# Designing a minibinder for a Nocardiopsis VOC family protein

The target is a VOC family protein from Nocardiopsis.

Target sequence: MPTAALDQIVVNSAAPADLARFWAWLLGAEQVDRADGWSFLPAAAGRPRISFQPDPDPAEGRFRFHLDVRVEDIAAVARAAREKGAAVEGPVVTDAQGAFQRMADPEGNVFCLTSPSSS

Starting binder: SRDRLKARLGDATYSLRKVGEDDEALWYAAKGTLKLDGEKYVLQAIYKLPKDATDDDIAAVKEEFKKFFESQVARADR

Predicted complex (target, then binder):
């Protein structure tokens, strides 16, 4: 019998509140800042809580965890995300499932914006 | 490439350690790390277990986390 629950995903961050603010905007989520320096986005339908753990010197290299963020207009959201500190990490790729664009958040964590195809 | 990814997923390292306990639950932190072709993949999660969780329950969490990590790496490799 399943006796455990995935409670949260944890992202190490040099600036938890700032990084949480970016993700709260992108996901349309509320943000909670804790006294111990963590920040988090509470769980919502279809996703676990996302927590940002303070780490003043995050590991070198690129973090790769994959969040697909479904949006209606990839170009519009990518532009807005860049104004908030994100980077475009590749072209828009279209396939049978729809389109995606690889992005990095303000601390270099990779994610994708996705939109489904009309079929 | 998908076959190569599967072969290289065997190089991933995983940890699962108890990080807390309260009146409701045992709390475990899971971490998976893989370096593949100069890229570093890291996934961290917290799992909530019932207070009566057995060693078999904890092992099942580790297996579930491994599957989760593998799916994240596969998505990121596309």
């Amino acid at each position: 019998m399943p006796t455990a629950a995935l409670d949260q995903i944890v992202v190490n961050s040099a600036a938890p509140a700032d990084l949480a603010r970016f993700w709260a905007w992108l996901l349309g989520a509320e943000q909670v800042d804790r006294a111990d320096g963590w920040s988090f986005l509470p769980a919502a339908a279809g996703r676990p809580r996302i927590s940002f753990q303070p780490d003043p010197d995050p590991a070198e290299g690129r973090f790769r965890f994959h969040l697909d963020v479904r949006v209606e207009d990839i170009a519009a959201v990518a532009r807005a995300a860049r104004e908030k500190g994100a980077a475009v990490e590749g072209p828009v790729v279209t396939d049978a499932q729809g389109a995606f664009q690889r992005m990095a958040d303000p601390e270099g964590n990779v994610f994708c914006l996705t939109s489904p195809s009309s079929s | 490439s998908r076959d190569r990814l599967k072969a290289r997923l065997g190089d991933a390292t995983y940890s699962l350690r108890k990080v807390g306990e309260d009146d409701e639950a045992l709390w475990y932190a899971a971490k998976g790390t893989l370096k593949l072709d100069g890229e570093k993949y890291v996934l961290q999660a917290i799992y909530k277990l019932p207070k009566d969780a057995t060693d078999d329950d904890i092992a099942a969490v580790k297996e579930e986390f491994k599957k989760f990590f593998e799916s994240q790496v596969a998505r990121a490799d596309r």

Every structure here is computed, and every binding outcome is a prediction drawn from a modeled interface rather than a measurement.

## Val42→Thr and Arg75→Ala

The starting binder is the first parent sequence. Its Val42, in strand 3, rests on target Phe63, and its Arg75, in helix 2, on target His66. In what direction, if any, would these substitutions move predicted binding?

Downward. Thr42 makes backbone hydrogen bonds with target Phe63 and Phe65, but Ala75 only grazes His66. Losing arginine's long side chain may outweigh the gain.

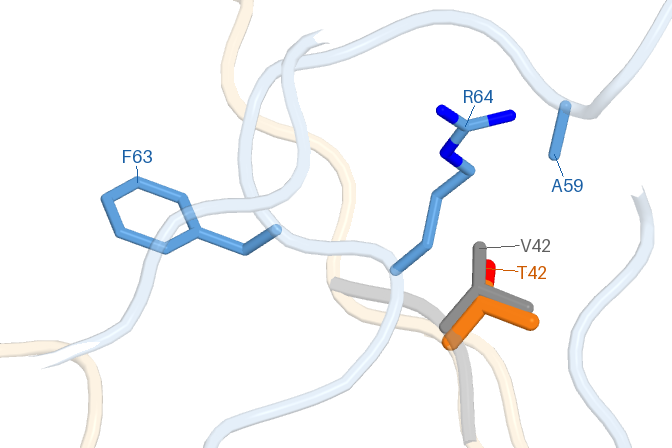
Val42→Thr near target Phe63 and Arg64, with the old side chain gray, the new one orange and target residues blue. Dashes in these pictures mark polar contacts in a single prediction; the text goes by what most predictions agree on, which may be fewer bonds.

## Glu39→Asp and Ala45→Val

In strand 3, Glu39 forms a salt bridge with target Arg64, and Ala45 lightly touches target Leu6, Gln8, Ile9 and Val10. Is predicted binding preserved in this mutant?

No, it is reduced. Asp39 keeps the bridge and Val45 packs against Ile9, so the contacts leave the decline unexplained.

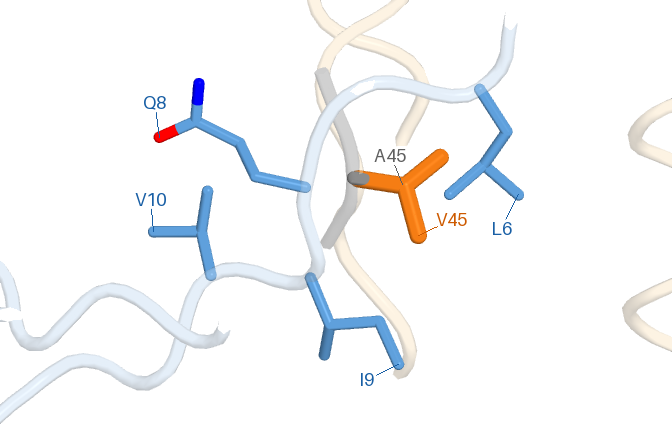
Ala45→Val beside target Leu6, Gln8, Ile9 and Val10.

## Lys48→Ile and Arg75→Ser

Lys48, in strand 3, pairs its backbone with target Ala5, while Arg75 lies against target His66. Would ordering this mutant give me a better binder?

No, a far worse one is predicted, with no reliable docked arrangement. Serine may be too short to cover His66, and both substitutions remove positive charge facing an acidic target.

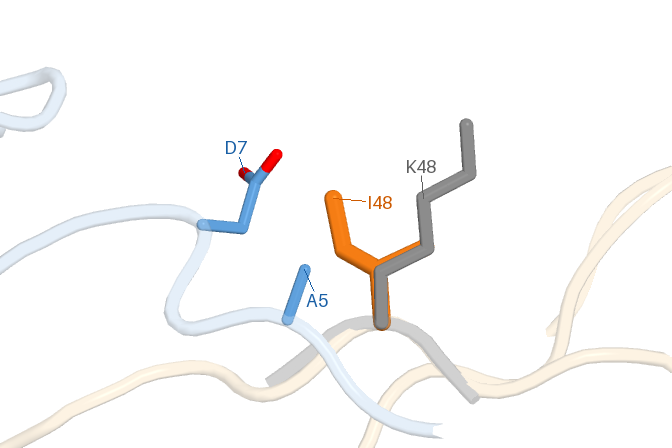
Lys48→Ile, overlaid on the parent's pose, near target Ala5 and Asp7.

## Glu39→Lys and Arg78→Tyr

Glu39 pairs with target Arg64. The binder's terminal Arg78 pairs with target Asp68 and leans on target Phe100. Which way, if any, would predicted binding move?

Sharply downward, and the model cannot place the binder confidently. Neither replacement can keep its salt bridge, a likely reason.

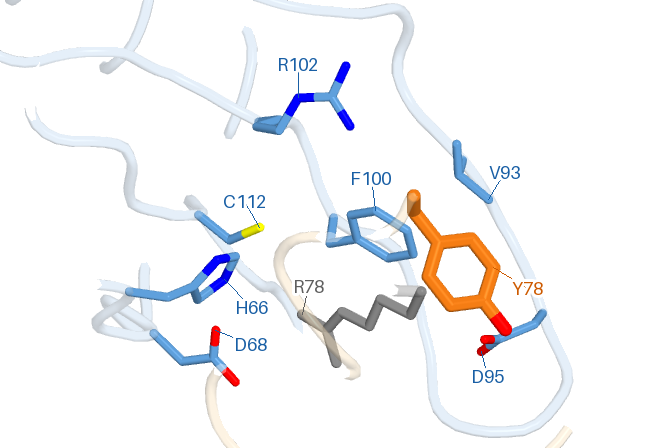
Arg78→Tyr near target Asp68, Phe100 and Arg102.

## Leu49→Met and Asp57→Leu

Leu49, in strand 3, packs against target Ala4, while Asp57, in helix 2, has no stable target contact. Does this mutant preserve predicted binding?

It preserves and greatly improves it, becoming the parent sequence. Met49 and Leu57 only brush Ala4, and binder Tyr41 stops packing on target Arg64, so contacts explain little. Removing a charge near a nonpolar patch may help, but neither substitution is tested alone.

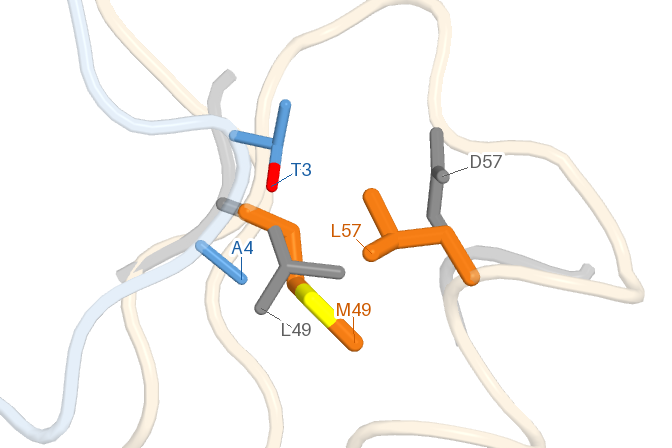
Leu49→Met and Asp57→Leu near target Thr3 and Ala4.

## Glu39→Lys and Ile46→Phe

Glu39 now lacks a steady partner. Ile46, in strand 3, makes backbone hydrogen bonds with target Asp7 and Gln8 and packs on Gln8 and Val10. Would ordering this mutant get me a better binder?

No, it is predicted to be much worse. Phe46 keeps those contacts and adds target Trp38, while Lys39 grazes target Phe63. The ring may fit awkwardly, or target Arg62 and Arg64 may repel the lysine.

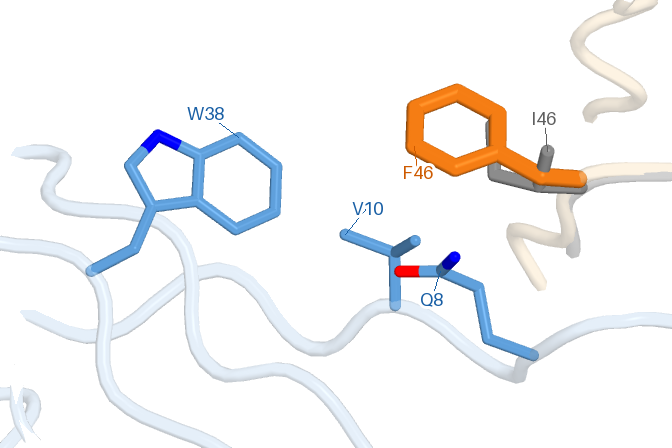
Ile46→Phe beside target Gln8, Val10 and Trp38.

## Ala45→Leu and Ile46→Arg

Ala45 skims the target strand around Ile9, and Ile46 covers target Gln8 and Val10. In what direction, if any, would predicted binding shift?

Far downward. Leu45 packs on target Leu6 and Ile9, but Arg46 loses Val10 and binder Phe68 loses Ile9. Despite new contacts along the target loop around Gly61 to Phe65, the added bulk probably disturbs the fit between strands.

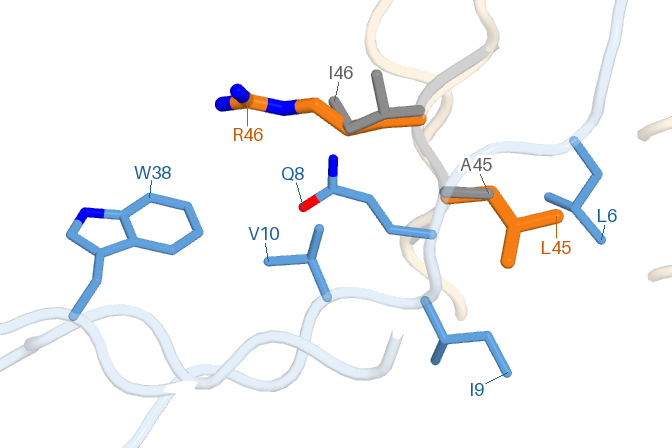
Ala45→Leu and Ile46→Arg along target Leu6, Gln8, Ile9 and Val10.

## Phe68→Leu and Ala76→Gly

In helix 2, Phe68 packs against target Ile9 and Ala76 against target His66. Is predicted binding preserved with these substitutions?

Preserved and improved, so this mutant becomes the parent sequence. Leu68 lightly touches target Leu6 and Ile9, and the Gly76 backbone hydrogen-bonds to target Arg102. Smaller side chains may let the helix settle, though their separate contributions are unknown.

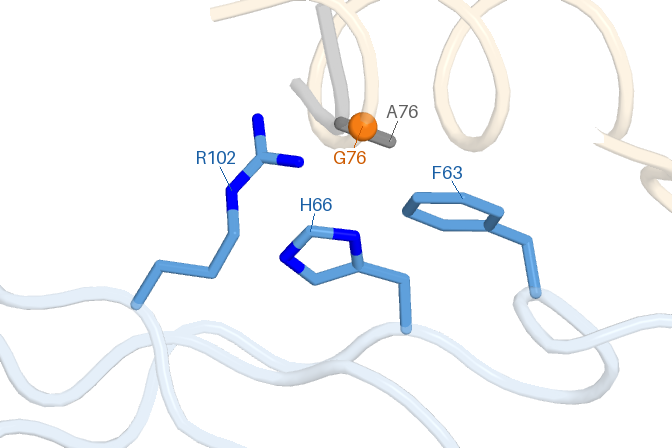
Ala76→Gly near target Phe63, His66 and Arg102.

## Arg75→Ala and Gly76→Ala

Arg75 rests on target His66, and Gly76 bonds to target Arg102. Would ordering this mutant give me a better binder?

No, a worse one is predicted. Both alanines pack on His66, and the Ala76 backbone bonds to target Arg64 and Arg102. However, binder Glu39 swaps target Arg62 for Arg64 and leaves Phe63, while binder Lys40 leaves target Gly61. That rearrangement may be costly.

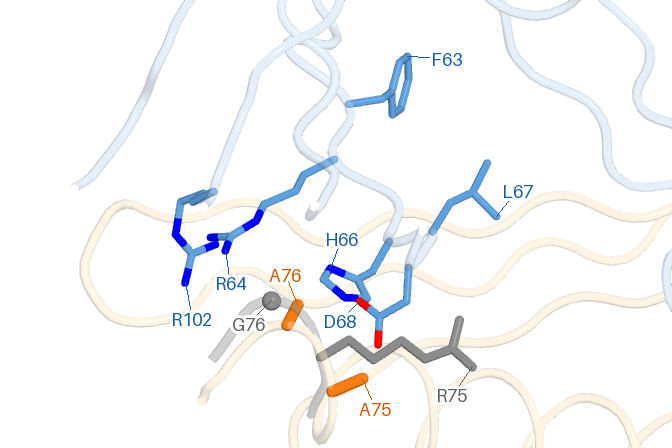
Arg75→Ala and Gly76→Ala near target Arg64, His66 and Arg102.

## Val42→Thr and Gly76→Ala

Val42 now pairs its backbone with target Phe63, and Gly76 bonds to target Arg102. Which way, if any, would predicted binding go?

It stays about level, and the parent sequence is kept. Both bonds survive, and Ala76 adds packing on target Phe63 and His66. These backbone bonds seem to tolerate modest side-chain changes, which casts suspicion on Arg75→Ala in the earlier mutants.

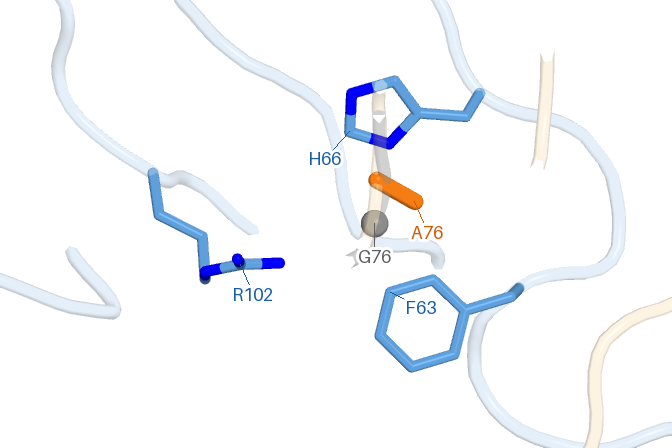
Gly76→Ala beside target Phe63, His66 and Arg102.

## Ala45→Arg and Pro50→Met

Ala45 sits by target Leu6 and Ile9, and Pro50, in a loop, packs on target Thr3. Is predicted binding preserved in this mutant?

No, it falls steeply, and no credible complex emerges. Arginine may force bulk and charge into a nonpolar space, while losing proline may loosen the loop.

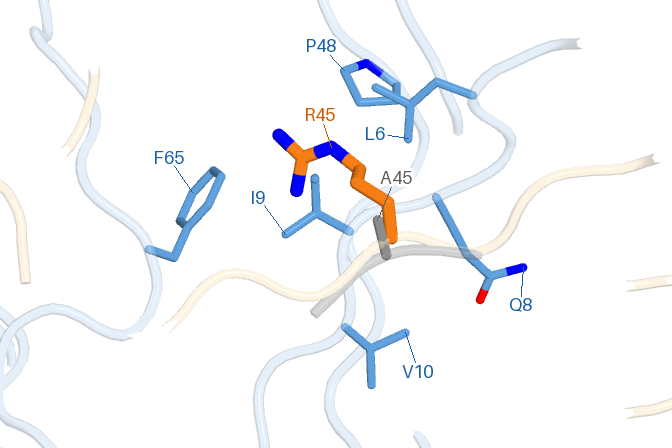
Ala45→Arg, overlaid on the parent's pose, near target Leu6, Ile9 and Phe65.

## Ile46→Tyr and Lys48→Arg

Ile46 pairs with target Asp7 and Gln8, and Lys48 with target Ala5, through their backbones. Would I get a better binder by ordering this mutant?

No, the prediction is worse. The pairing holds, and Arg48 adds packing on target Met1 and a salt bridge with Asp7. Yet binder Glu39 and Lys40 lose target Arg62 and Gly61, suggesting that larger residues here unsettle the strand's other end.

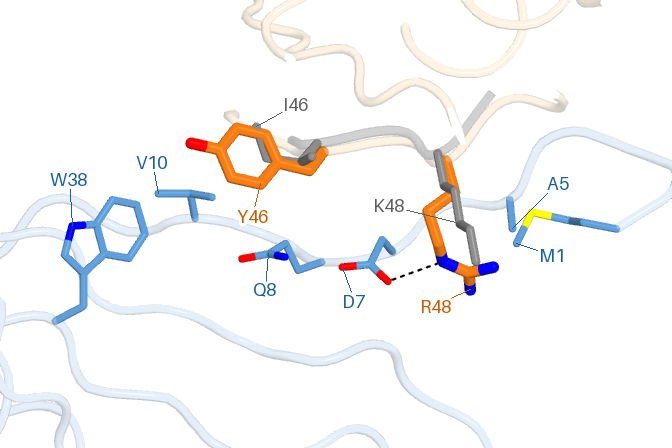
Ile46→Tyr and Lys48→Arg near target Met1, Asp7 and Gln8.

## Leu57→Glu and Leu68→Gln

Leu57 now packs on target Ala4, and Leu68 brushes target Leu6 and Ile9. In what direction, if any, would predicted binding move?

Steeply downward, with no dependable placement. Both substitutions put polar groups by nonpolar target residues, probably sacrificing hydrophobic burial.

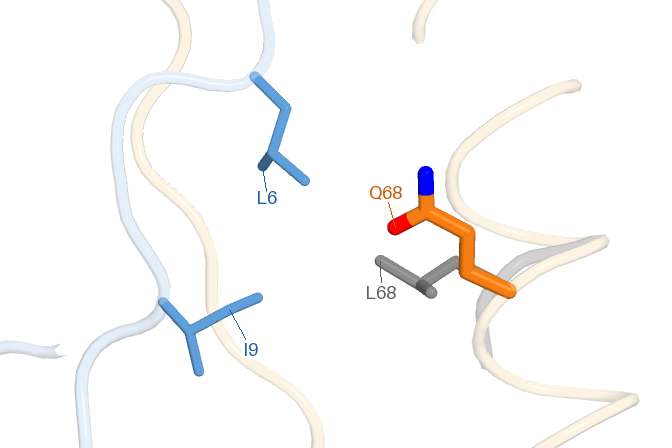
Leu68→Gln, overlaid on the parent's pose, near target Leu6 and Ile9.

## Leu68→Met and Gly76→Leu

Leu68 grazes target Leu6 and Ile9, while Gly76 bonds to target Arg102. Does predicted binding hold up in this mutant?

No, it is reduced. Met68 packs on both its neighbors and Leu76 keeps the bond, so the contacts show no clear cause. The helix may be crowded.

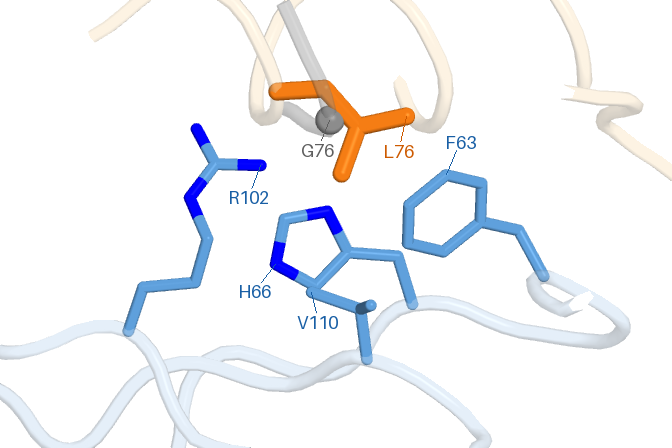
Gly76→Leu near target Phe63, His66, Arg102 and Val110.

## Trp27→Tyr and Gly76→Ala

Trp27, in strand 2, lies against target Asp7, and Gly76 bonds to target Arg102. Would ordering this mutant give me a better binder?

No, it is predicted to be worse. Tyr27 hardly reaches Asp7, Ala76 trades Arg102 for packing on target Phe63 and His66, and binder Glu39 and Lys40 lose target Arg62 and Gly61. Since Ala76 was tolerated alongside Thr42, the smaller ring is the likelier cause.

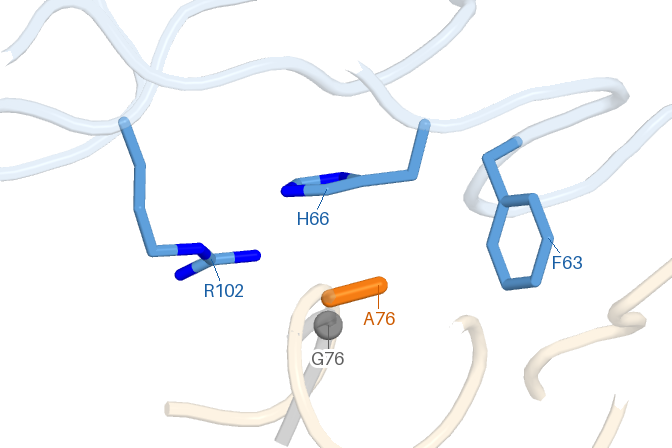
Gly76→Ala near target Phe63, His66 and Arg102.

## Ala45→Glu and Arg78→Trp

Ala45 lightly touches target Leu6 and Ile9. Arg78 engages target Asp68, Phe100 and, through its backbone, Arg102. Which way, if any, would predicted binding shift?

Far downward, leaving the binder's position uncertain. Glutamate probably buries a charge, and tryptophan cannot make the salt bridge to Asp68.

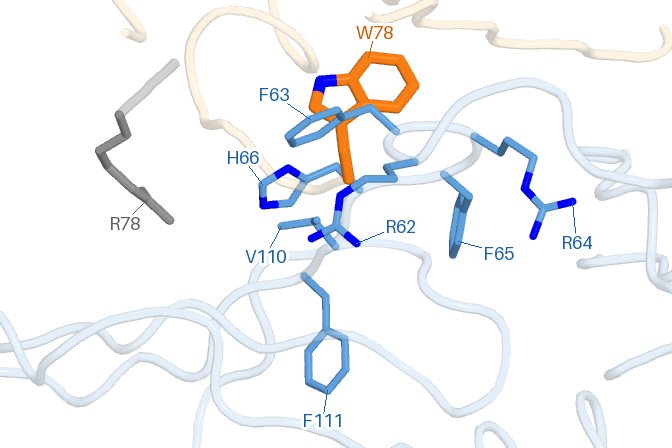
Arg78→Trp, overlaid on the parent's pose, near target Arg64, Phe65 and His66.

## Lys31→Leu and Ala45→Ser

Lys31, in strand 2, forms a salt bridge with target Glu60, and Ala45 skims the target strand around Ile9. Is predicted binding preserved here?

No, it is greatly reduced. Leu31 has no lasting target contact, and binder Glu39 and Lys40 lose target Arg62 and Gly61. Ser45 still grazes the strand. A weakened hold on the loop, a poorly accommodated hydroxyl, or both could be responsible.

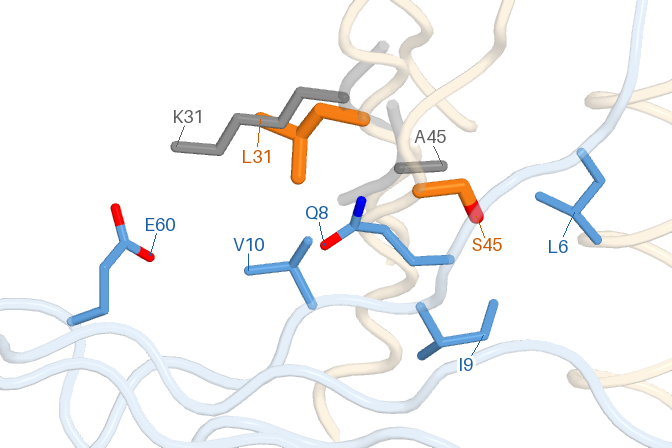
Lys31→Leu and Ala45→Ser near target Glu60, Leu6 and Ile9.

## Ala45→Asp and Arg75→Ala

Ala45 faces target Leu6 and Ile9, and Arg75 rests on target His66. Would ordering this mutant get me a better binder?

No, a far worse one is predicted, with no convincing bound arrangement. Earlier Ala75 mutants still docked, so a charge buried at position 45 is the likelier problem.

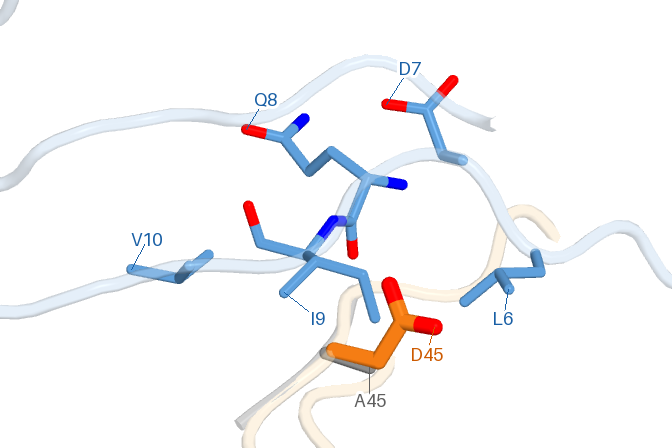
Ala45→Asp, overlaid on the parent's pose, near target Leu6, Gln8 and Ile9.

## What the predictions favor

The best design carries Leu49→Met, Asp57→Leu, Phe68→Leu and Ala76→Gly. Its modeled interface is confident, and it is predicted to bind far better than the starting binder.

Final binder: SRDRLKARLGDATYSLRKVGEDDEALWYAAKGTLKLDGEKYVLQAIYKMPKDATDDLIAAVKEEFKKLFESQVARGDR

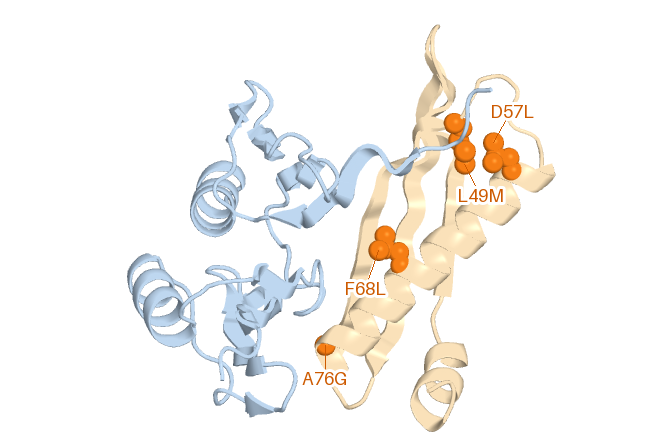
The final complex, with the target pale blue, the binder pale orange and the changed side chains as orange spheres.

The predictions favor a binder strand that pairs backbones with the target: Gln44 with target Val10, Ile46 with Asp7 and Gln8, Lys48 with Ala5, and Lys40 and Val42 with Phe63. Along it, they favor a tiny nonpolar Ala45 and a compact, hydrophobic Ile46, with the broad ring of binder Trp27 over target Asp7.

In helix 2, they favor leucines at 57 and 68, facing target Ala4 and Leu6/Ile9 respectively, Gln72 and the long Arg75 against target His66, and glycine or perhaps alanine at 76. Complementary charges frame the site: binder Lys31 and Lys40 meet target Glu60, Glu39 meets Arg62, and Arg78 meets Asp68.

Because substitutions come in pairs, these preferences remain inferences. The predictions argue against bulk or polarity at binder position 45, large residues at 46 and 76, polar residues at 57 and 68, and broken salt bridges, and extra contacts alone often fail to improve modeled binding.